# Swapping residues in a nanobody against Timema aspartate transaminase

The target was aspartate transaminase from Timema, possibly a single domain of it: MAKRIIDVRQRFRAALEEINTPGSWEHITSQTGMFSLTGLSHDQVRYLKEKHHVYLLSSGRYNMCALNDSNIHYVASAVKDAFLSVRAEGGCIQNGAN

The starting nanobody, numbered sequentially rather than by an antibody scheme, was: QVQLVESGGGLVQAGGSLRLSCAASRSLSRFHLVGWYRQAPGKQRELVADINSGGKTIYADSVKGRFTIARDNAKNTAYLQMNSLKPEDTAVYYCNAIKLSYPYGNLWGQGTQVTVSS

Structure prediction before any mutation:
Amino acid sequence: MAKRIIDVRQRFRAALEEINTPGSWEHITSQTGMFSLTGLSHDQVRYLKEKHHVYLLSSGRYNMCALNDSNIHYVASAVKDAFLSVRAEGGCIQNGAN
Amino acid sequence: QVQLVESGGGLVQAGGSLRLSCAASRSLSRFHLVGWYRQAPGKQRELVADINSGGKTIYADSVKGRFTIARDNAKNTAYLQMNSLKPEDTAVYYCNAIKLSYPYGNLWGQGTQVTVSS
């Protein structure tokens, strides 16, 4: 569990950074457990579900166990497309967010 | 099998302009993200500009207002118009195209050198 999830988190962060996905992704590796709070807005979460069939919880959390060698780069690229297509001005899904 | 070929690089004086082209060997319209990255010697590759299938763009702060990305799907070509060039813009410029439909694709060109002299 922990070793595989740590490896997946490291690889997912690397994939996001390799294509310069907007934002900071350090939290993907500093968080622990099966879920990561991605920082995506409500509208970006909806975009990912509808356009790319990437399913996050309504809170913006994503299950790291859903990632594998076959889909990790696809998911990272889909996140980048969401940032380009849906601007994250206001409406961020996180505790204490404005 | 799609290939990306960059052109339009070269030597230019500071304050000058260049237009880079990225020609795709097949339909560029199938690519959801098309962008330009650059890499100076000893530095990490960095994003310059991206454009998605809907025409939304992102620019690095260092190039905002000076560079413009465009894609012409009819000609299978993406462009980077670079104005007001500075010596710090000197780098190898790479075209990148990402296809988010099955099968996933992430393509890079071989790069074109841009050198800006003072």

All structures and binding outcomes described here were predicted by a computer model, and none was measured.

## 1. L33V

The first design shortened L33, in the nanobody's CDR1, to valine. The starting sequence, which served as the parent, had no reliable placement on the target, so the leucine had no known partners. Should L33V be made, the model predicted, recognition of the target would deteriorate.

The new design could not be placed reliably either. Valine is smaller and branches closer to the backbone, but no contacts were available to explain the loss. The leucine stayed.

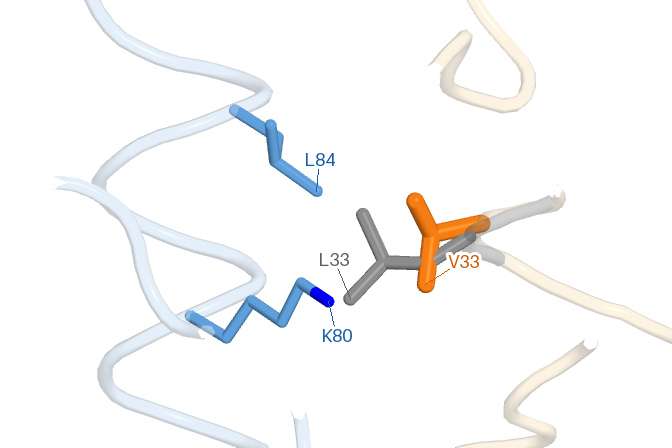
L33V near target K80 and L84, with the designs superposed, the old side chain gray, the new one orange and target residues blue. Throughout, dashed lines are the polar contacts of just the one model drawn; the text counts only contacts that most of the models share.

## 2. K56Y/I98V

This design replaced the charged K56 in CDR2 with an aromatic tyrosine and trimmed I98 in CDR3 to valine. Neither old residue had established contacts. Carrying K56Y/I98V, the binder formed a predicted interaction that roughly matched the parent's.

Its position remained uncertain, and the pair was not kept. A tie like this could mean either two harmless swaps or two effects that cancelled.

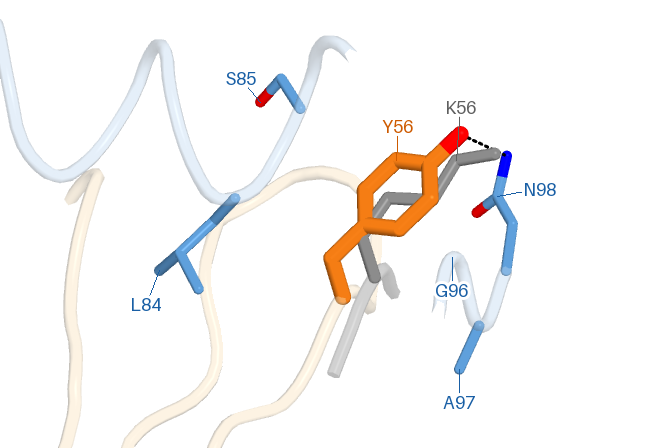
K56Y with target L84, S85, G96, A97 and N98.

## 3. T57D

The binder's T57, a small polar CDR2 residue with no assigned partner, became a negatively charged aspartate. Our model suggested that T57D had little effect on recognition of the target.

The aspartate made no consistent contact with the target, so its charge apparently found no use. Threonine was retained.

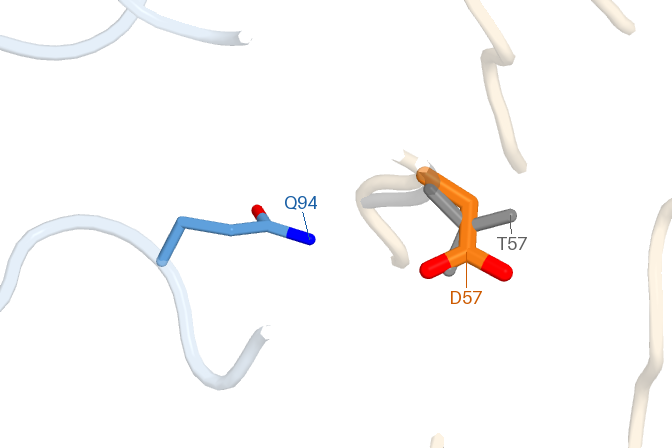
T57D beside target Q94.

## 4. K56W/Y104W

Tryptophan replaced both K56 in CDR2 and Y104 in CDR3, neither of which had a defined contact. With these swaps made, recognition of the target was expected to decline.

Large rings can bury much surface if they find a place to sit, but this design settled into no dependable arrangement. Neither swap could be blamed individually, and both were dropped.

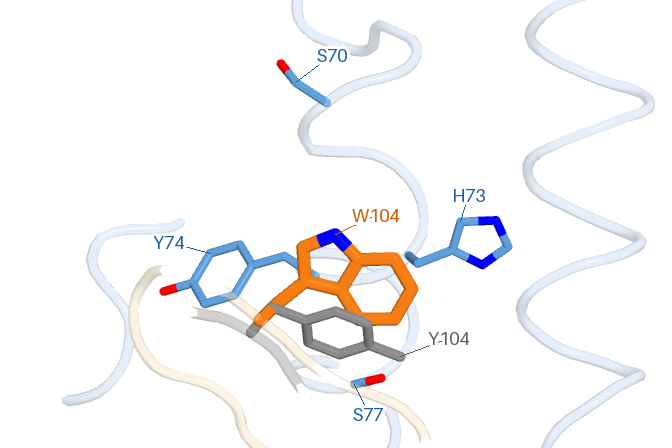
Y104W with target S70, H73, Y74 and S77.

## 5. I98L

The binder's I98, still without a known partner, became leucine, which has the same size but a different branch point. Carrying I98L, the binder had a weaker computed interaction than the parent.

The binding geometry stayed unresolved. Side-chain shape may have mattered at this CDR3 position, though no contacts showed how. The parent was unchanged.

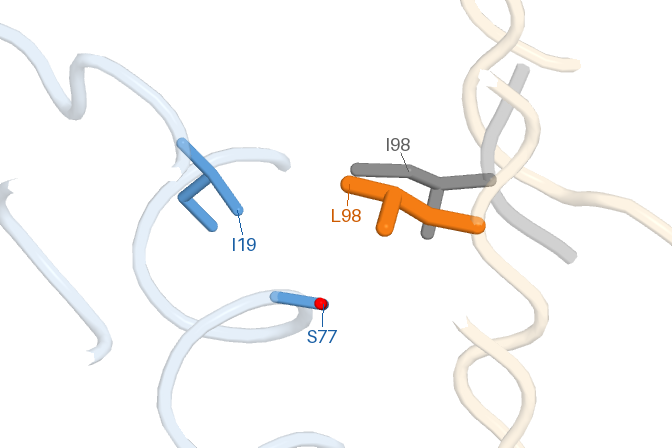
I98L near target I19 and S77.

## 6. L33A/Y104D

This design cut L33 in CDR1 down to alanine and exchanged Y104 in CDR3 for aspartate. What the old residues touched was unknown. Our model suggested that L33A/Y104D hindered recognition of the target.

No trustworthy complex emerged. Both swaps removed nonpolar surface, a possible cost that could not be divided between them. Neither was kept.

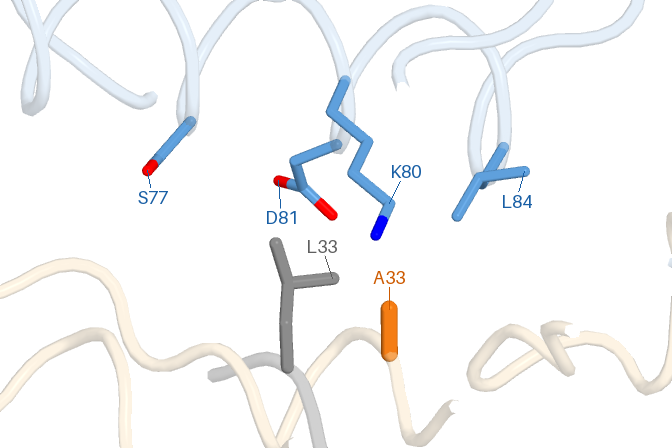
L33A with target S77, K80, D81 and L84.

## 7. L33V/I58L

Valine returned at binder position 33, now with leucine in place of I58 in CDR2. Neither position had identified contacts in the parent. Should both swaps be made, the prediction ran, recognition would worsen.

Placement was again uncertain. L33V had already fared worse alone, so the result said little about I58L, beyond its failure to rescue the design. The starting sequence remained the parent.

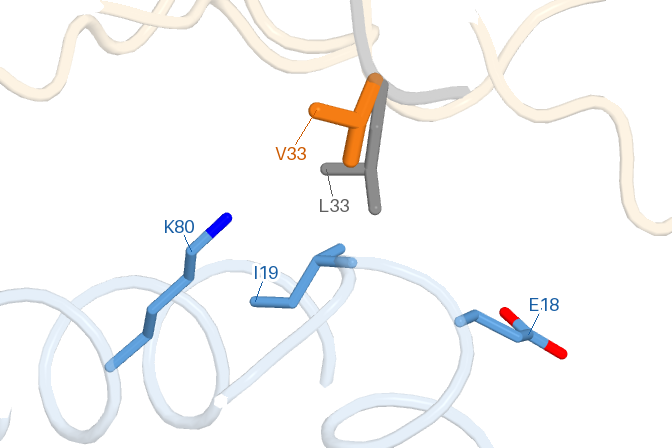
L33V near target E18, I19 and K80, with the designs superposed.

## 8. K56R/Y104M

Arginine preserved the positive charge of the binder's K56, while flexible methionine replaced the ring of Y104. Both old residues lacked assigned partners. Carrying K56R/Y104M, the binder was predicted to engage the target more weakly than the parent did.

Without a reliable complex, the cause remained open, and the swaps were discarded.

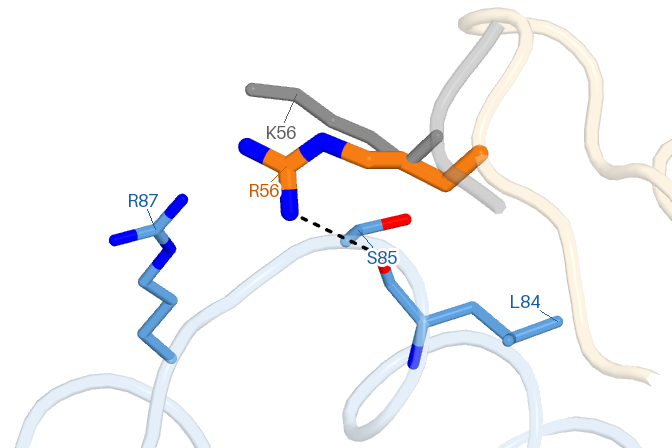
K56R with target L84, S85 and R87.

## 9. K56Y/I58N

Two CDR2 residues without established contacts changed together: K56 to tyrosine and the hydrophobic I58 to polar asparagine. Our model suggested that K56Y/I58N enhanced recognition of the target.

The nanobody now took a defined position. Its Y56 lay against L84 and S85 on a target helix, while its N58 hydrogen-bonded to target N20 and K80 and also rested against that lysine. An amide can form hydrogen bonds that isoleucine's side chain cannot, and a ring suits an exposed leucine. K56Y had brought no gain alongside I98V, which pointed to N58 or the combination, but I58N was never tested alone. This design became the parent.

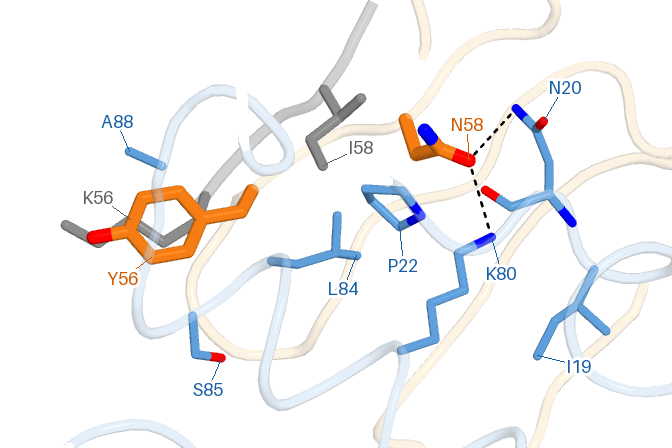
K56Y/I58N with target I19, N20, P22, K80, L84, S85 and A88.

## 10. I98V

In the new parent, I98 of CDR3 sat against target S77. This design removed one methyl group from it. With I98V made, recognition of the target was predicted to improve.

The valine only grazed S77, so added contact did not explain the gain. A smaller residue may have let the loop sit more comfortably against the helix. The swap had been part of a tie in design 2, suggesting that its value depended on the surrounding sequence. It was carried forward.

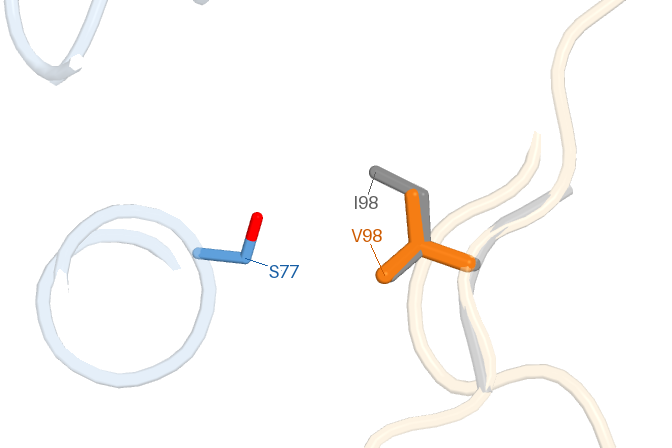
I98V beside target S77.

## 11. L100R

The binder's L100, in CDR3, nestled among target H52, Y74, S77 and D81. It was swapped for arginine. Carrying L100R, the binder formed a far weaker predicted interaction than the parent.

The defined binding arrangement was lost. Although target D81 offered an opposite charge, a long, charged side chain probably fitted poorly where a compact hydrophobic one had met two aromatic rings. Leucine stayed.

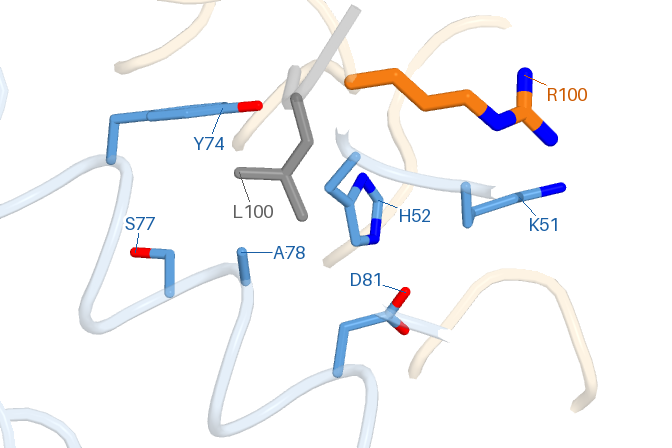
L100R with target K51, H52, Y74, S77, A78 and D81, with the designs superposed.

## 12. N58S/L100K

Serine replaced the binder's N58, which hydrogen-bonded to target N20 and K80 and leaned on K80 and L84. Lysine replaced L100 in its site among target H52, Y74, S77 and D81. Our model suggested that the pair severely hindered recognition.

The nanobody could no longer be placed with confidence. Serine may have been too short to bridge the two target residues, while lysine repeated the positive charge tried in design 11. Either could have been responsible, and neither was kept.

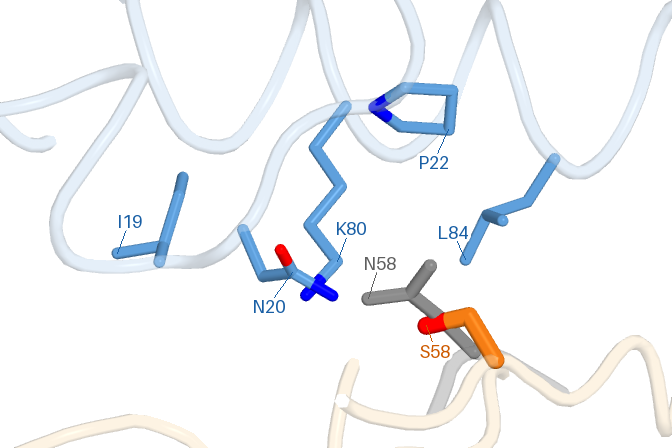
N58S with target I19, N20, P22, K80 and L84, with the designs superposed.

## 13. R30S/I51Y

R30 in CDR1 became serine, and I51 in CDR2 became tyrosine. Neither old residue touched the target consistently. Should R30S/I51Y be made, the model indicated, recognition would improve.

The binder's S30 still had no lasting contact, but Y51 reached I93 in a target loop, offering a broad ring to a hydrophobic side chain. CDR3 also gained contacts: V98 and N106 met target H73, and L100 met target A78. The tyrosine was a plausible contributor, although an indirect effect of R30S could not be excluded. Both swaps entered the parent.

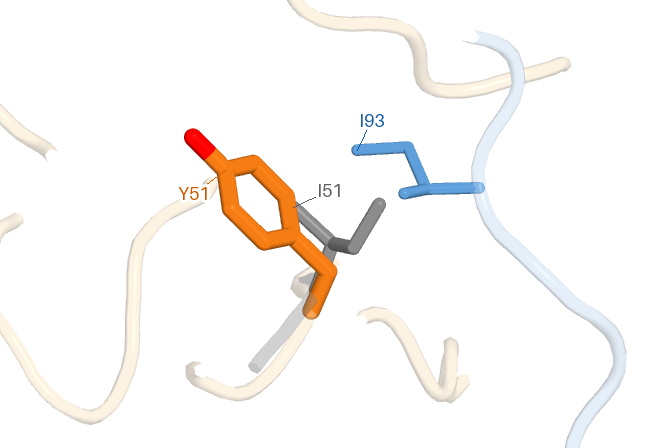
I51Y beside target I93, with the designs superposed.

## 14. Y56K

This design restored the original lysine at binder position 56, where tyrosine covered target L84, S85 and A88. Carrying Y56K, the binder had a weaker modelled interaction than the parent.

The lysine held on to L84 alone, and the nanobody shifted on the target. This single swap isolated the tyrosine's value in this parent: its flat ring probably covered the uncharged patch better than a thin, charged chain could. Y56 was retained.

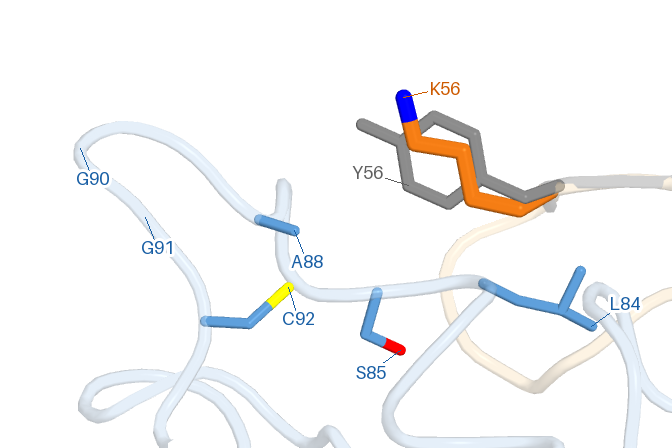
Y56K with target L84, S85, A88, G90, G91 and C92.

## 15. H32Y/Y104M

The binder's H32, in CDR1, rested against target H52, and its Y104 against target Y74. They became tyrosine and methionine, respectively. Our model suggested that H32Y/Y104M greatly impaired recognition.

No reliable placement survived. The larger ring at 32 may have crowded the target's histidine, or methionine may have been a poor substitute in an aromatic pairing. All the designs that altered Y104 fared worse, but each carried a second swap, so its importance remained unproven. The parent stood.

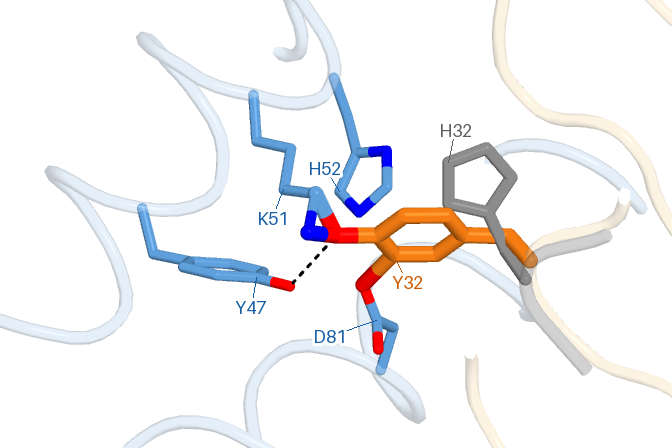
H32Y with target Y47, K51, H52 and D81.

## 16. L33A/Y56L

Alanine replaced the binder's L33, which touched target S77 and K80, and leucine replaced Y56, which lay over target L84, S85 and A88. With both swaps made, recognition was predicted to deteriorate sharply.

The complex again became uncertain. Both swaps reduced side chains facing the same target helix, probably leaving it poorly covered. That reading agreed with the separate losses from L33V and Y56K, without showing which swap cost more here. Both were discarded.

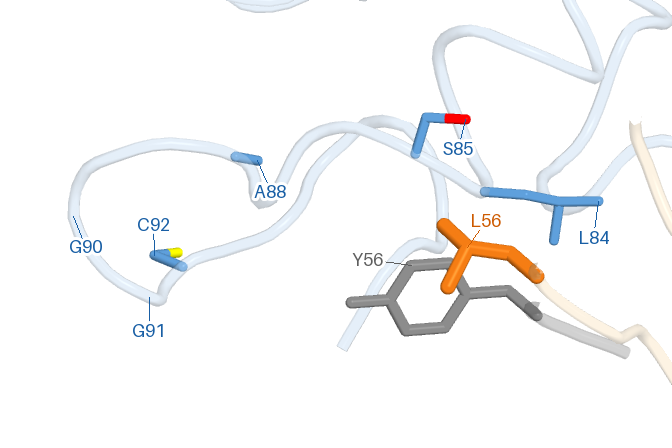
Y56L with target L84, S85, A88, G90, G91 and C92.

## What the predictions favored

The best design overall was design 13, carrying R30S/I51Y/K56Y/I58N/I98V: QVQLVESGGGLVQAGGSLRLSCAASRSLSSFHLVGWYRQAPGKQRELVADYNSGGYTNYADSVKGRFTIARDNAKNTAYLQMNSLKPEDTAVYYCNAVKLSYPYGNLWGQGTQVTVSS

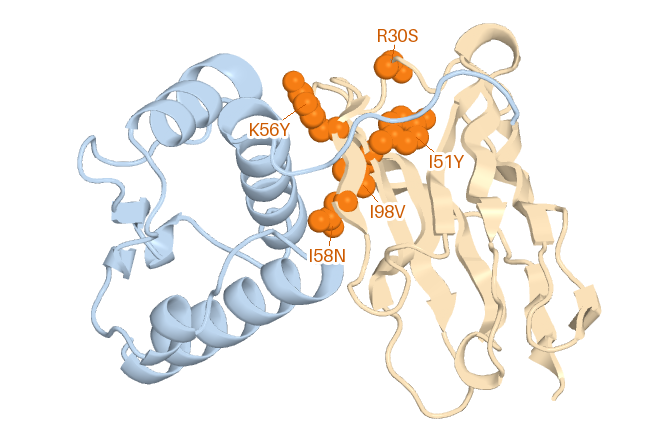
The final complex, with the target pale blue, the binder pale orange and side chains that differ from the start as orange spheres.

Its predicted binding was far better than that of the starting nanobody, though the modelled interface was only moderately certain.

Along the target helix spanning H73 to S85, the predictions favored hydrophobic and aromatic side chains of the right size. On the binder, these were leucine at 100 against target H52, Y74, S77 and A78, leucine at 33 against S77 and K80, tyrosine at 56 over L84, S85 and A88, and a small valine at 98 beside H73. Binder H32 and Y104 added contacts with target H52 and Y74.

Polar partners complemented this packing. Binder N58 hydrogen-bonded to target N20 and K80, while two untested residues also took part: D50 formed a salt bridge with target K80, and N52 hydrogen-bonded to target D81 and S85. The target's G91 to G96 loop was held by backbone hydrogen bonds from binder G55, T57 and framework R71, with the ring of Y51 against target I93.

The predictions argued most clearly against a positive charge at binder position 100, lysine in place of Y56 and a smaller residue at 33. Paired swaps gave more tentative grounds for leaving H32, N58 and Y104 alone.